Editing a minibinder against a Streptomyces carrier domain

The starting design was an 82-residue helical minibinder that laid its fourth helix across a mostly helical face of its target, a carrier domain-containing protein from Streptomyces sp. CB02959. All structures here, and all verdicts on whether binding rose, fell or held, were computed rather than measured.

Target sequence: MNSVEDLCGVIGGKITWGRGEDPQQLTADTPLLEMGLLDSLAIMEIISALANEHDVELPDTEVVAANFRTPKALWAVIEGLSAGARK

Starting binder: PSKEEIMDILFNEVVEAFKKRRVTQKMVDRAMYTLLEDYGISYEEQEAYLKRKVKTEKDKQVKTYLAILLLLVEYYMEKAAQ

Predicted structure:
């Protein structure tokens, strides 16, 4: 996981786009919660994908609305975790 | 039954749906609405309950499910304040 664009790909794969909707490319500023793109299942699947496929274990204390509003907000959390892992 | 016991019942039903990958947003919203409208349990009371449950839960997966529910209650509280 090297960029907010990589994160957008992960998020986009877990969102249930409305019936008849074309999947759209997310941006770092897409208002995920406000647009109703994230439901309880999608959030669970995003968390699982980060842990299992990208070795990013999101602490439960970071599972909050502020961090899931946009891909950029979630990326800032992930980036902070990676910064702590660097020497 | 106490407010705590009612929240135990309704939120545990949702947690079981998470475990079985059968959870839907309608199911979550219905549980929270039932607590609010039928039992007079405010979003603030639901938030306090969920914070306690996340803190004491030992199963990591269930802890995550509870944290997702807490996220949603806090988001609904935020929207109601606007």
């Amino acid at each position: 996981m090297n960029s907010v664009e990589d994160l957008c790909g992960v998020i986009g794969g877990k969102i249930t786009w409305g019936r008849g909707e074309d999947p759209q490319q997310l941006t770092a500023d897409t208002p995920l919660l406000e647009m109703g793109l994230l439901d309880s299942l999608a959030i669970m699947e995003i968390i699982s994908a980060l842990a299992n496929e990208h070795d990013v274990e999101l602490p439960d204390t970071e599972v909050v609305a502020a961090n899931f509003r946009t891909p950029k907000a979630l990326w800032a959390v992930i980036e902070g975790l990676s910064a702590g892992a660097r020497k | 039954p106490s407010k705590e016991e009612i929240m135990d019942i309704l939120f545990n039903e949702v947690v079981e749906a998470f475990k079985k990958r059968r959870v839907t947003q309608k199911m979550v919203d219905r549980a929270m609405y039932t607590l609010l409208e039928d039992y007079g349990i405010s979003y603030e009371e639901q938030e306090a309950y969920l914070k306690r449950k996340v803190k004491t839960e030992k199963d990591k997966q269930v802890k995550t499910y509870l944290a997702i529910l807490l996220l949603l209650v806090e988001y609904y509280m935020e929207k109601a304040a606007q």

At the centre, the binder's Ile68 rested on target Ser40, Ile43, Met44 and Ile47, while its Leu71 nestled among target Ile43, Val63, Val64, Ala65 and Phe68. Farther out, binder Lys60 and Glu78 formed salt bridges with target Glu57 and Arg69, respectively. Each round edited the best design so far, called the template.

Round one brought F18Y and L71D, which were predicted to hurt binding badly. Binder Phe18 had lain against target Ser40 and Met44, and Leu71 in the hydrophobic patch around target Val63. The variant could not be placed reliably, so its contacts are unknown. Burying a charged aspartate among nonpolar side chains is a likely cause.

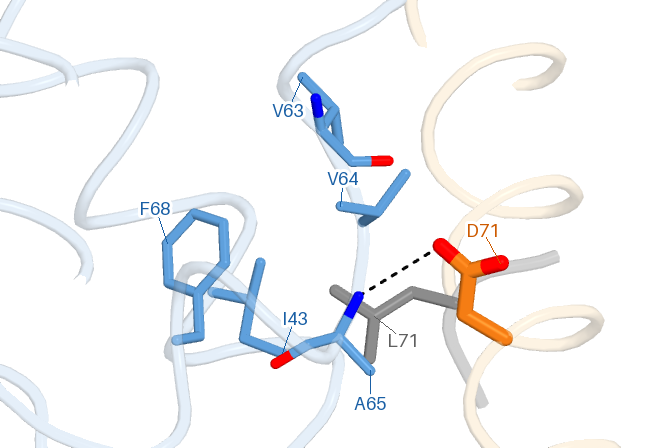
L71D beside target Ile43, Val63 and Phe68, with the old side chain gray, the new one orange and target residues blue. These views use one predicted model apiece and draw its polar contacts as dashes; the text counts only contacts that most of the models share.

For round two's L71V, L72V and E78N, the predicted change in binding was a large decrease. The shorter Val71 no longer reached target Ile43 or Phe68, Val72 only grazed target Ser40, and Asn78 gave up the salt bridge to target Arg69. Thinner packing and the missing charge pair could both have contributed.

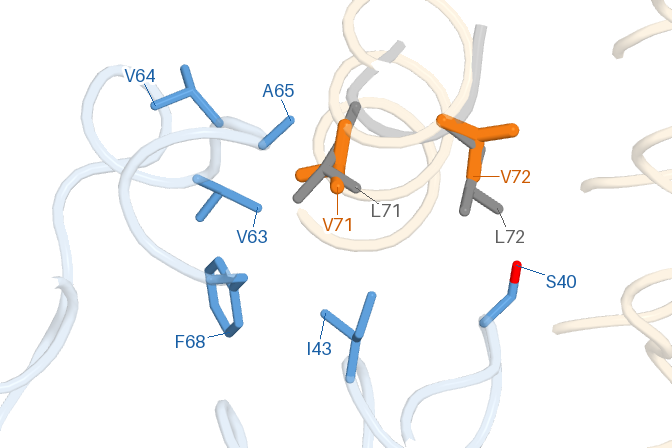
L71V and L72V with target Ser40, Ile43, Val63 and Phe68.

The Q25G, L71N and E78Q edits of round three sharply reduced predicted affinity. They removed the glutamine that hydrogen-bonded to the backbone of target Ser40, the leucine in the hydrophobic patch and the charge facing target Arg69. No dependable binding arrangement emerged. Asparagine, though uncharged, was probably still too polar for that patch.

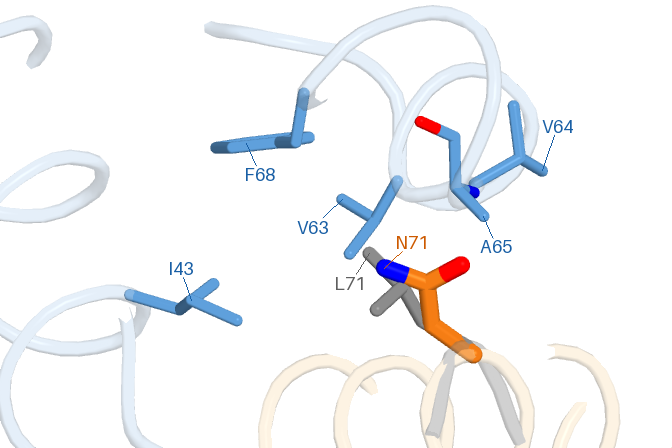
L71N laid onto the template's pose, near target Ile43, Val63 and Phe68.

Round four made Y65L, L71M and E78Q, and the predicted outcome was a large loss of affinity. Binder Leu65 still met target Met44, and Met71 kept all of the leucine's partners. However, Gln78 lost the bridge to target Arg69, and binder Val23 came off target Leu41. Flexible methionine may also have fitted less snugly, but these effects cannot be separated.

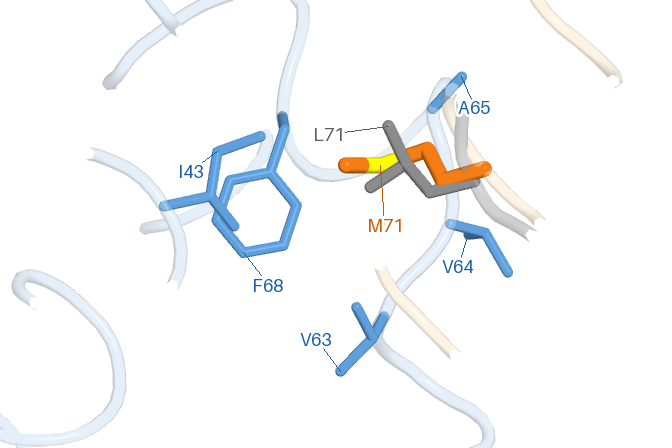
L71M among target Ile43, Val63, Val64, Ala65 and Phe68.

Round five takes us to Y65L and I68V, which were predicted to hurt binding. Leu65 preserved the tyrosine's contact with target Met44, but Val68, a carbon shorter than isoleucine, fell short of target Ile47. Binder Lys60 stopped packing against target Glu57, while binder Lys63 gained a salt bridge to target Asp60. That exposed pair apparently could not offset the lost packing.

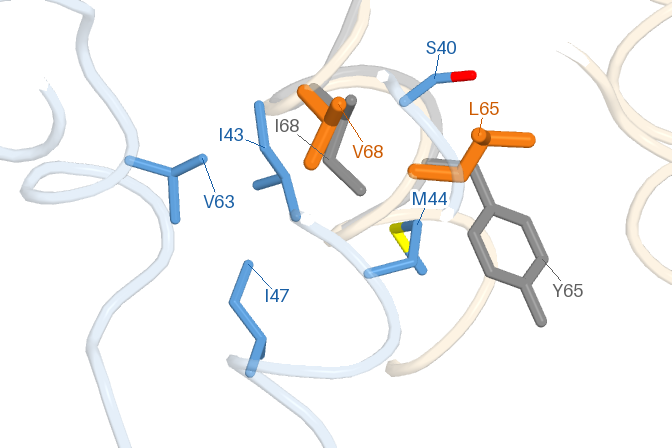
I68V and Y65L with target Ser40, Ile43, Met44 and Ile47.

For F18L, I68G and L72A in round six, the computed change was a steep decrease in binding. Leu18 kept target Met44 but lost Ser40, which Ala72 still touched. Gly68 merely brushed the target, and the binder shifted position. Glycine leaves a gap and tends to destabilise helices, making it a plausible culprit.

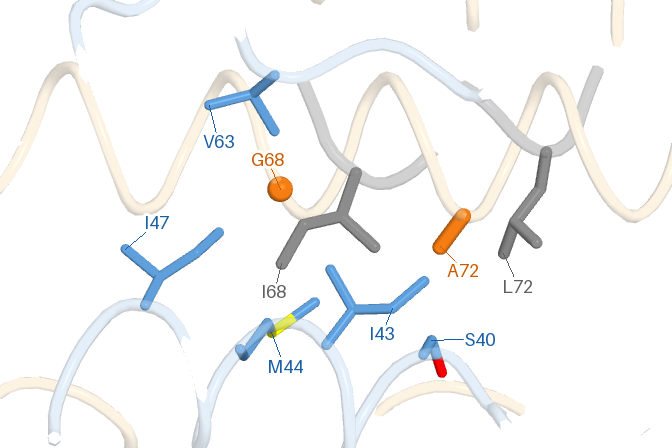
I68G and L72A with target Ser40, Met44, Ile47 and Val63.

The V23I and L71Y edits of round seven greatly reduced predicted affinity. Binder Val23 had leaned on target Leu41 from a loop, but the variant had no trustworthy placement for comparison. Tyrosine's ring and hydroxyl may have been more than the leucine's niche could accommodate.

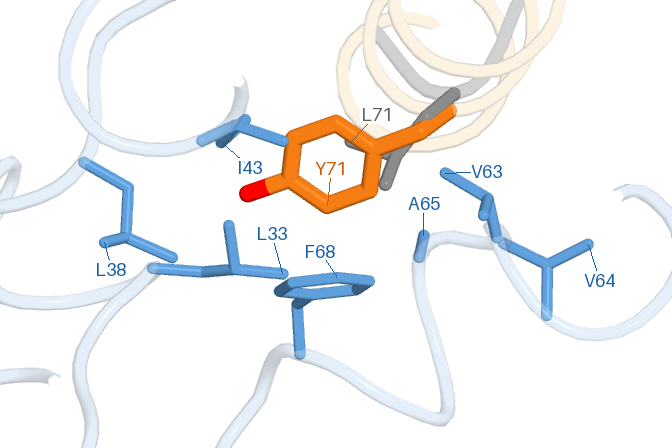
L71Y with target Leu33, Leu38, Ile43 and Phe68.

Round eight paired F18L with Q61E, and the predicted outcome was a gain of affinity. Leu18 lacked the phenylalanine's steady contacts with target Ser40 and Met44, whereas Glu61 reached Met44, which the glutamine had not. Binder Thr64 also settled on Met44, and binder Tyr65 hydrogen-bonded to Ser40, although Lys60 lost its packing against target Glu57. The gain may reflect this repacking, and neither edit can claim it alone. This design became the template.

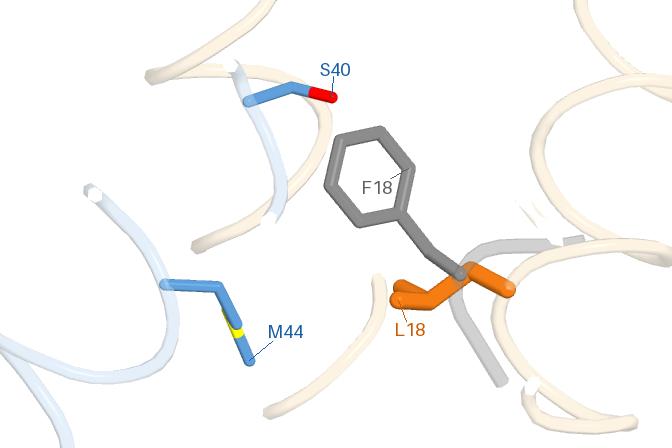
F18L beside target Ser40 and Met44.

Consider round nine's V28N and K63R, which hurt modelled binding. Asn28 hydrogen-bonded to target Ser40, which the valine had only skimmed, and Arg63 added a salt bridge to target Asp60. Meanwhile, binder Gln25 and Tyr65 each lost a hydrogen bond to Ser40, and binder Thr64 left target Met44. The new polar contacts seem to have come at the expense of existing ones.

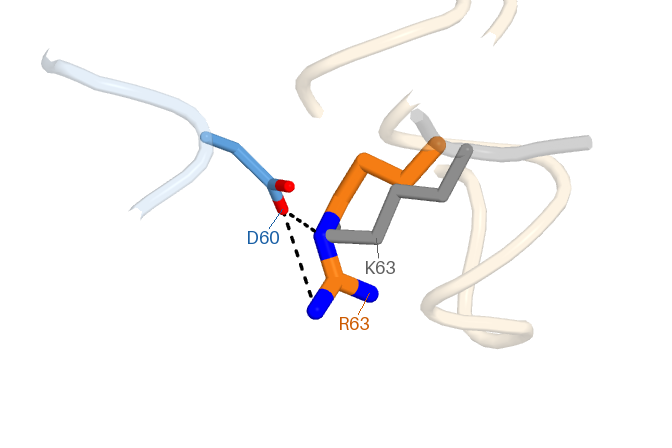
K63R beside target Asp60.

With L71I, Y75W and K79E in round ten, predicted binding showed a large decrease. Ile71 kept the leucine's partners, Trp75 added target Glu34 to the tyrosine's contact with target Leu33, and position 79 stayed off the interface. Binder Thr64 lost target Met44, but the contacts hardly explain so large a drop. Isoleucine's different branching, or extra negative charge against an acidic target, might matter.

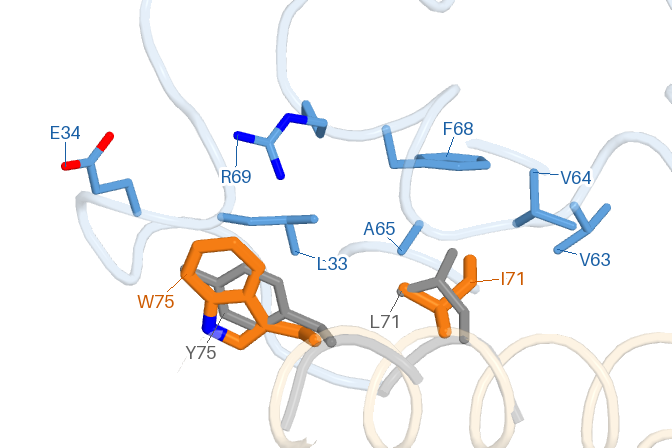
L71I and Y75W with target Leu33, Glu34, Val63 and Phe68.

The K63T and A67M edits of round eleven reduced predicted affinity. Thr63 lost the lysine's contact with target Asp60, while Met67 kept the alanine's partner, target Val63, and extended to Asp60. Giving that aspartate a greasy neighbour in place of a positive one was probably a poor trade.

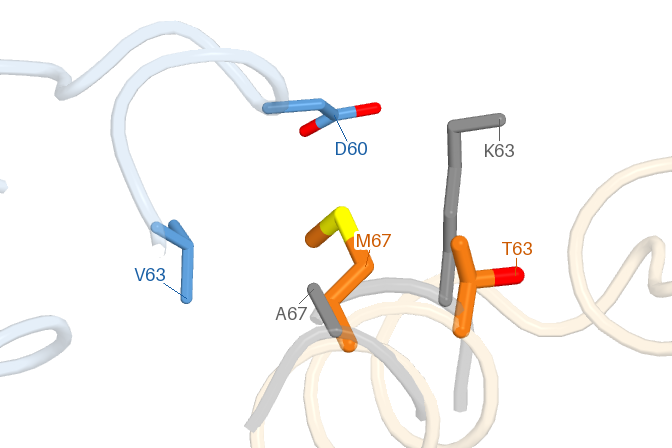
A67M and K63T with target Asp60 and Val63.

Round twelve combined K63N, Y65T and L72Q, for a predicted loss of affinity. Asn63 and Gln72 replaced packing with hydrogen bonds to target Asp60 and Ser40, respectively, and Thr65 lost the tyrosine's bond to Ser40. Binder Leu18 picked up target Ser40 and Met44, and binder Arg21 reached target Leu41. The new hydrogen bonds may not have repaid the cost of stripping water from polar groups.

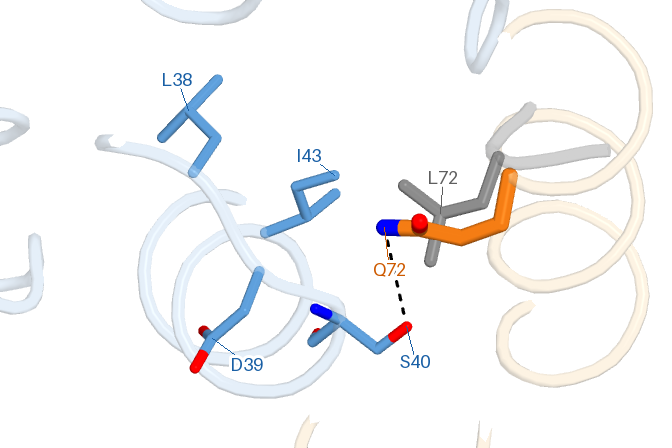
L72Q with target Leu38, Asp39, Ser40 and Ile43.

Let's turn to Y65A, L70K and L72F in round thirteen, which were predicted to help binding. Where Leu72 had met only target Ser40, Phe72 spread across target Leu33, Asp39, Ser40 and Ile43. The binder's Ala65 gave up the tyrosine's hydrogen bond and just grazed target Met44, while Lys70 lightly touched target Val64.

Binder Leu18 and Arg21 gained the same contacts as in round twelve, so those alone seem insufficient. The ring's broader packing is the likeliest explanation, though it was not tested separately. All three edits entered the template.

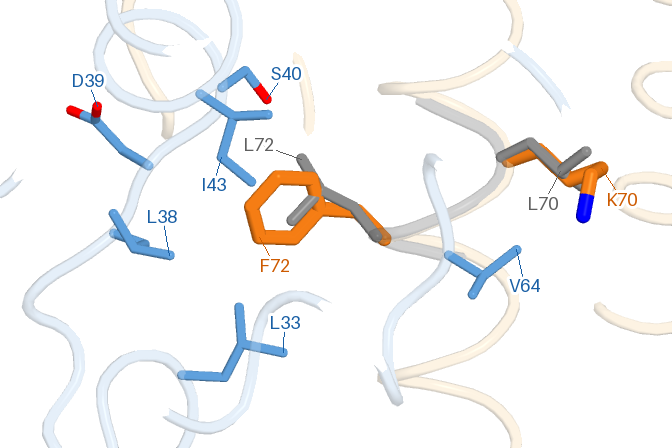
L72F and L70K with target Leu33, Asp39, Ser40, Ile43 and Val64.

For round fourteen's V23L and A67V, the predicted change in binding was a large decrease. Leu23 made only glancing contact with target Leu41, where the valine had packed, and Val67 reached target Asp60 as well as Val63. Binder Arg21 lost target Met44 and a hydrogen bond to target Ser48, and binder Leu18 swapped target Ser40 for Leu41. The added bulk may have unseated the loop.

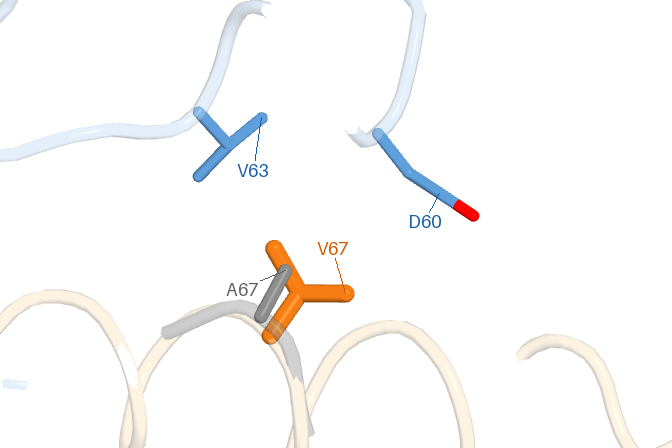
A67V beside target Asp60 and Val63.

The Y33F and T56E edits of round fifteen were roughly neutral for predicted affinity. Neither binder position made steady contact with the target before or after, which probably explains the result, although binder Phe72 slipped off target Leu33. The template was kept.

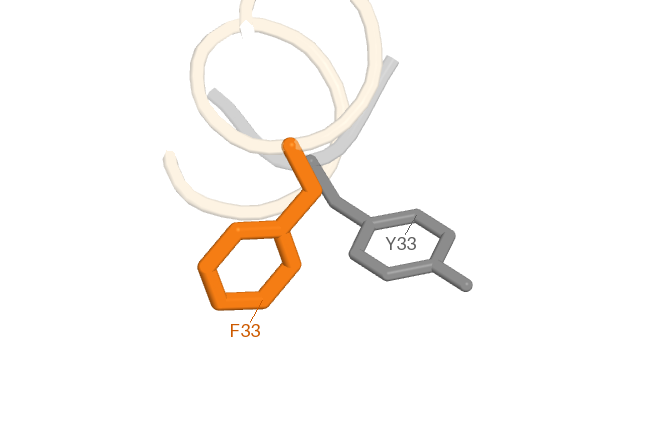
Y33F on the binder, with no target residue near enough to draw.

Round sixteen introduced A65V, A67E and F72W, and the predicted outcome was a loss of affinity. Val65 rested more fully on target Met44, and Trp72 added target Leu38 and a hydrogen bond to target Ser40. Glu67, however, put a negative charge beside target Asp60, and binder Val54 lost its contact with that residue. Repulsion plausibly outweighed the added packing.

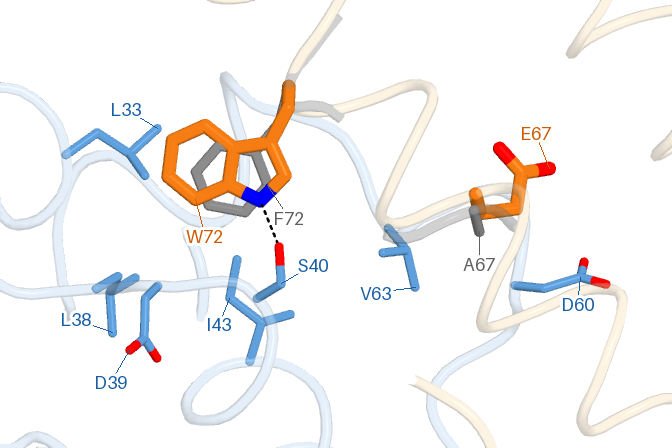
F72W and A67E with target Leu33, Leu38, Ser40, Asp60 and Val63.

Take round seventeen's M32I and E74Q, which left predicted binding about the same. Binder position 32 had no lasting target contact either way. Gln74 lost the glutamate's packing and backbone hydrogen bond with target Ala65, but binder Tyr75 gained contact there, perhaps compensating. Neither edit was carried forward.

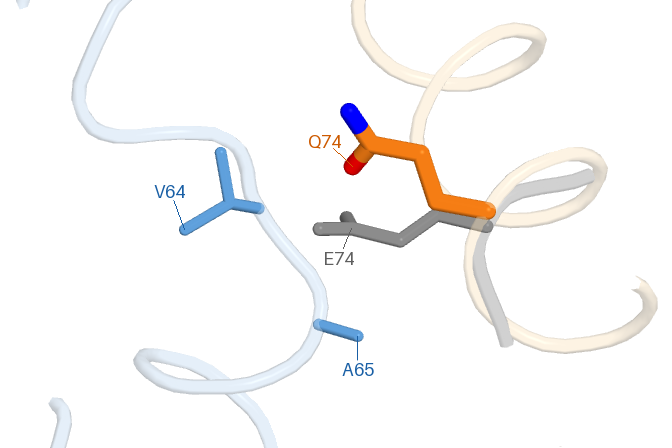
E74Q beside target Val64 and Ala65.

The best design overall came from round thirteen. It carried F18L, Q61E, Y65A, L70K and L72F, and was predicted to bind better than the start, with a confidently modelled interface.

Final binder: PSKEEIMDILFNEVVEALKKRRVTQKMVDRAMYTLLEDYGISYEEQEAYLKRKVKTEKDKEVKTALAILKLFVEYYMEKAAQ

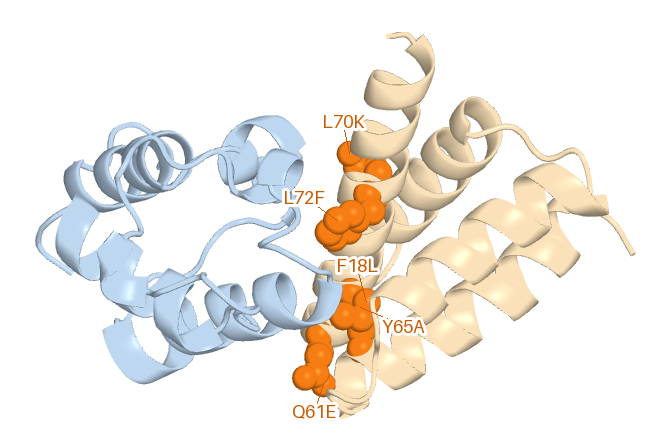
The final complex, with the target pale blue, the binder pale orange and side chains that differ from the start as orange spheres.

Because edits always came in groups, lessons about single positions are inferences. The predictions favor a hydrophobic stripe on the binder's fourth helix: Ile68 long enough to reach target Ile47, Leu71 in the patch formed by target Ile43, Val63 and Phe68, and Phe72 spanning target Leu33 and Ile43. Around it they favor a small Ala67, Lys63 beside target Asp60 and Glu78 paired with target Arg69. On the other flank, they favor binder Val23 on target Leu41, with Arg21 bonding to target Glu45 and Ser48, and Gln25 to target Ser40.

Above all, the predictions argue against replacing Leu71, since every design that did so fared far worse. They also discourage shrinking Ile68, adding bulk at binder positions 23 or 67, placing negative charge beside target Asp60, and trading established packing for new polar contacts.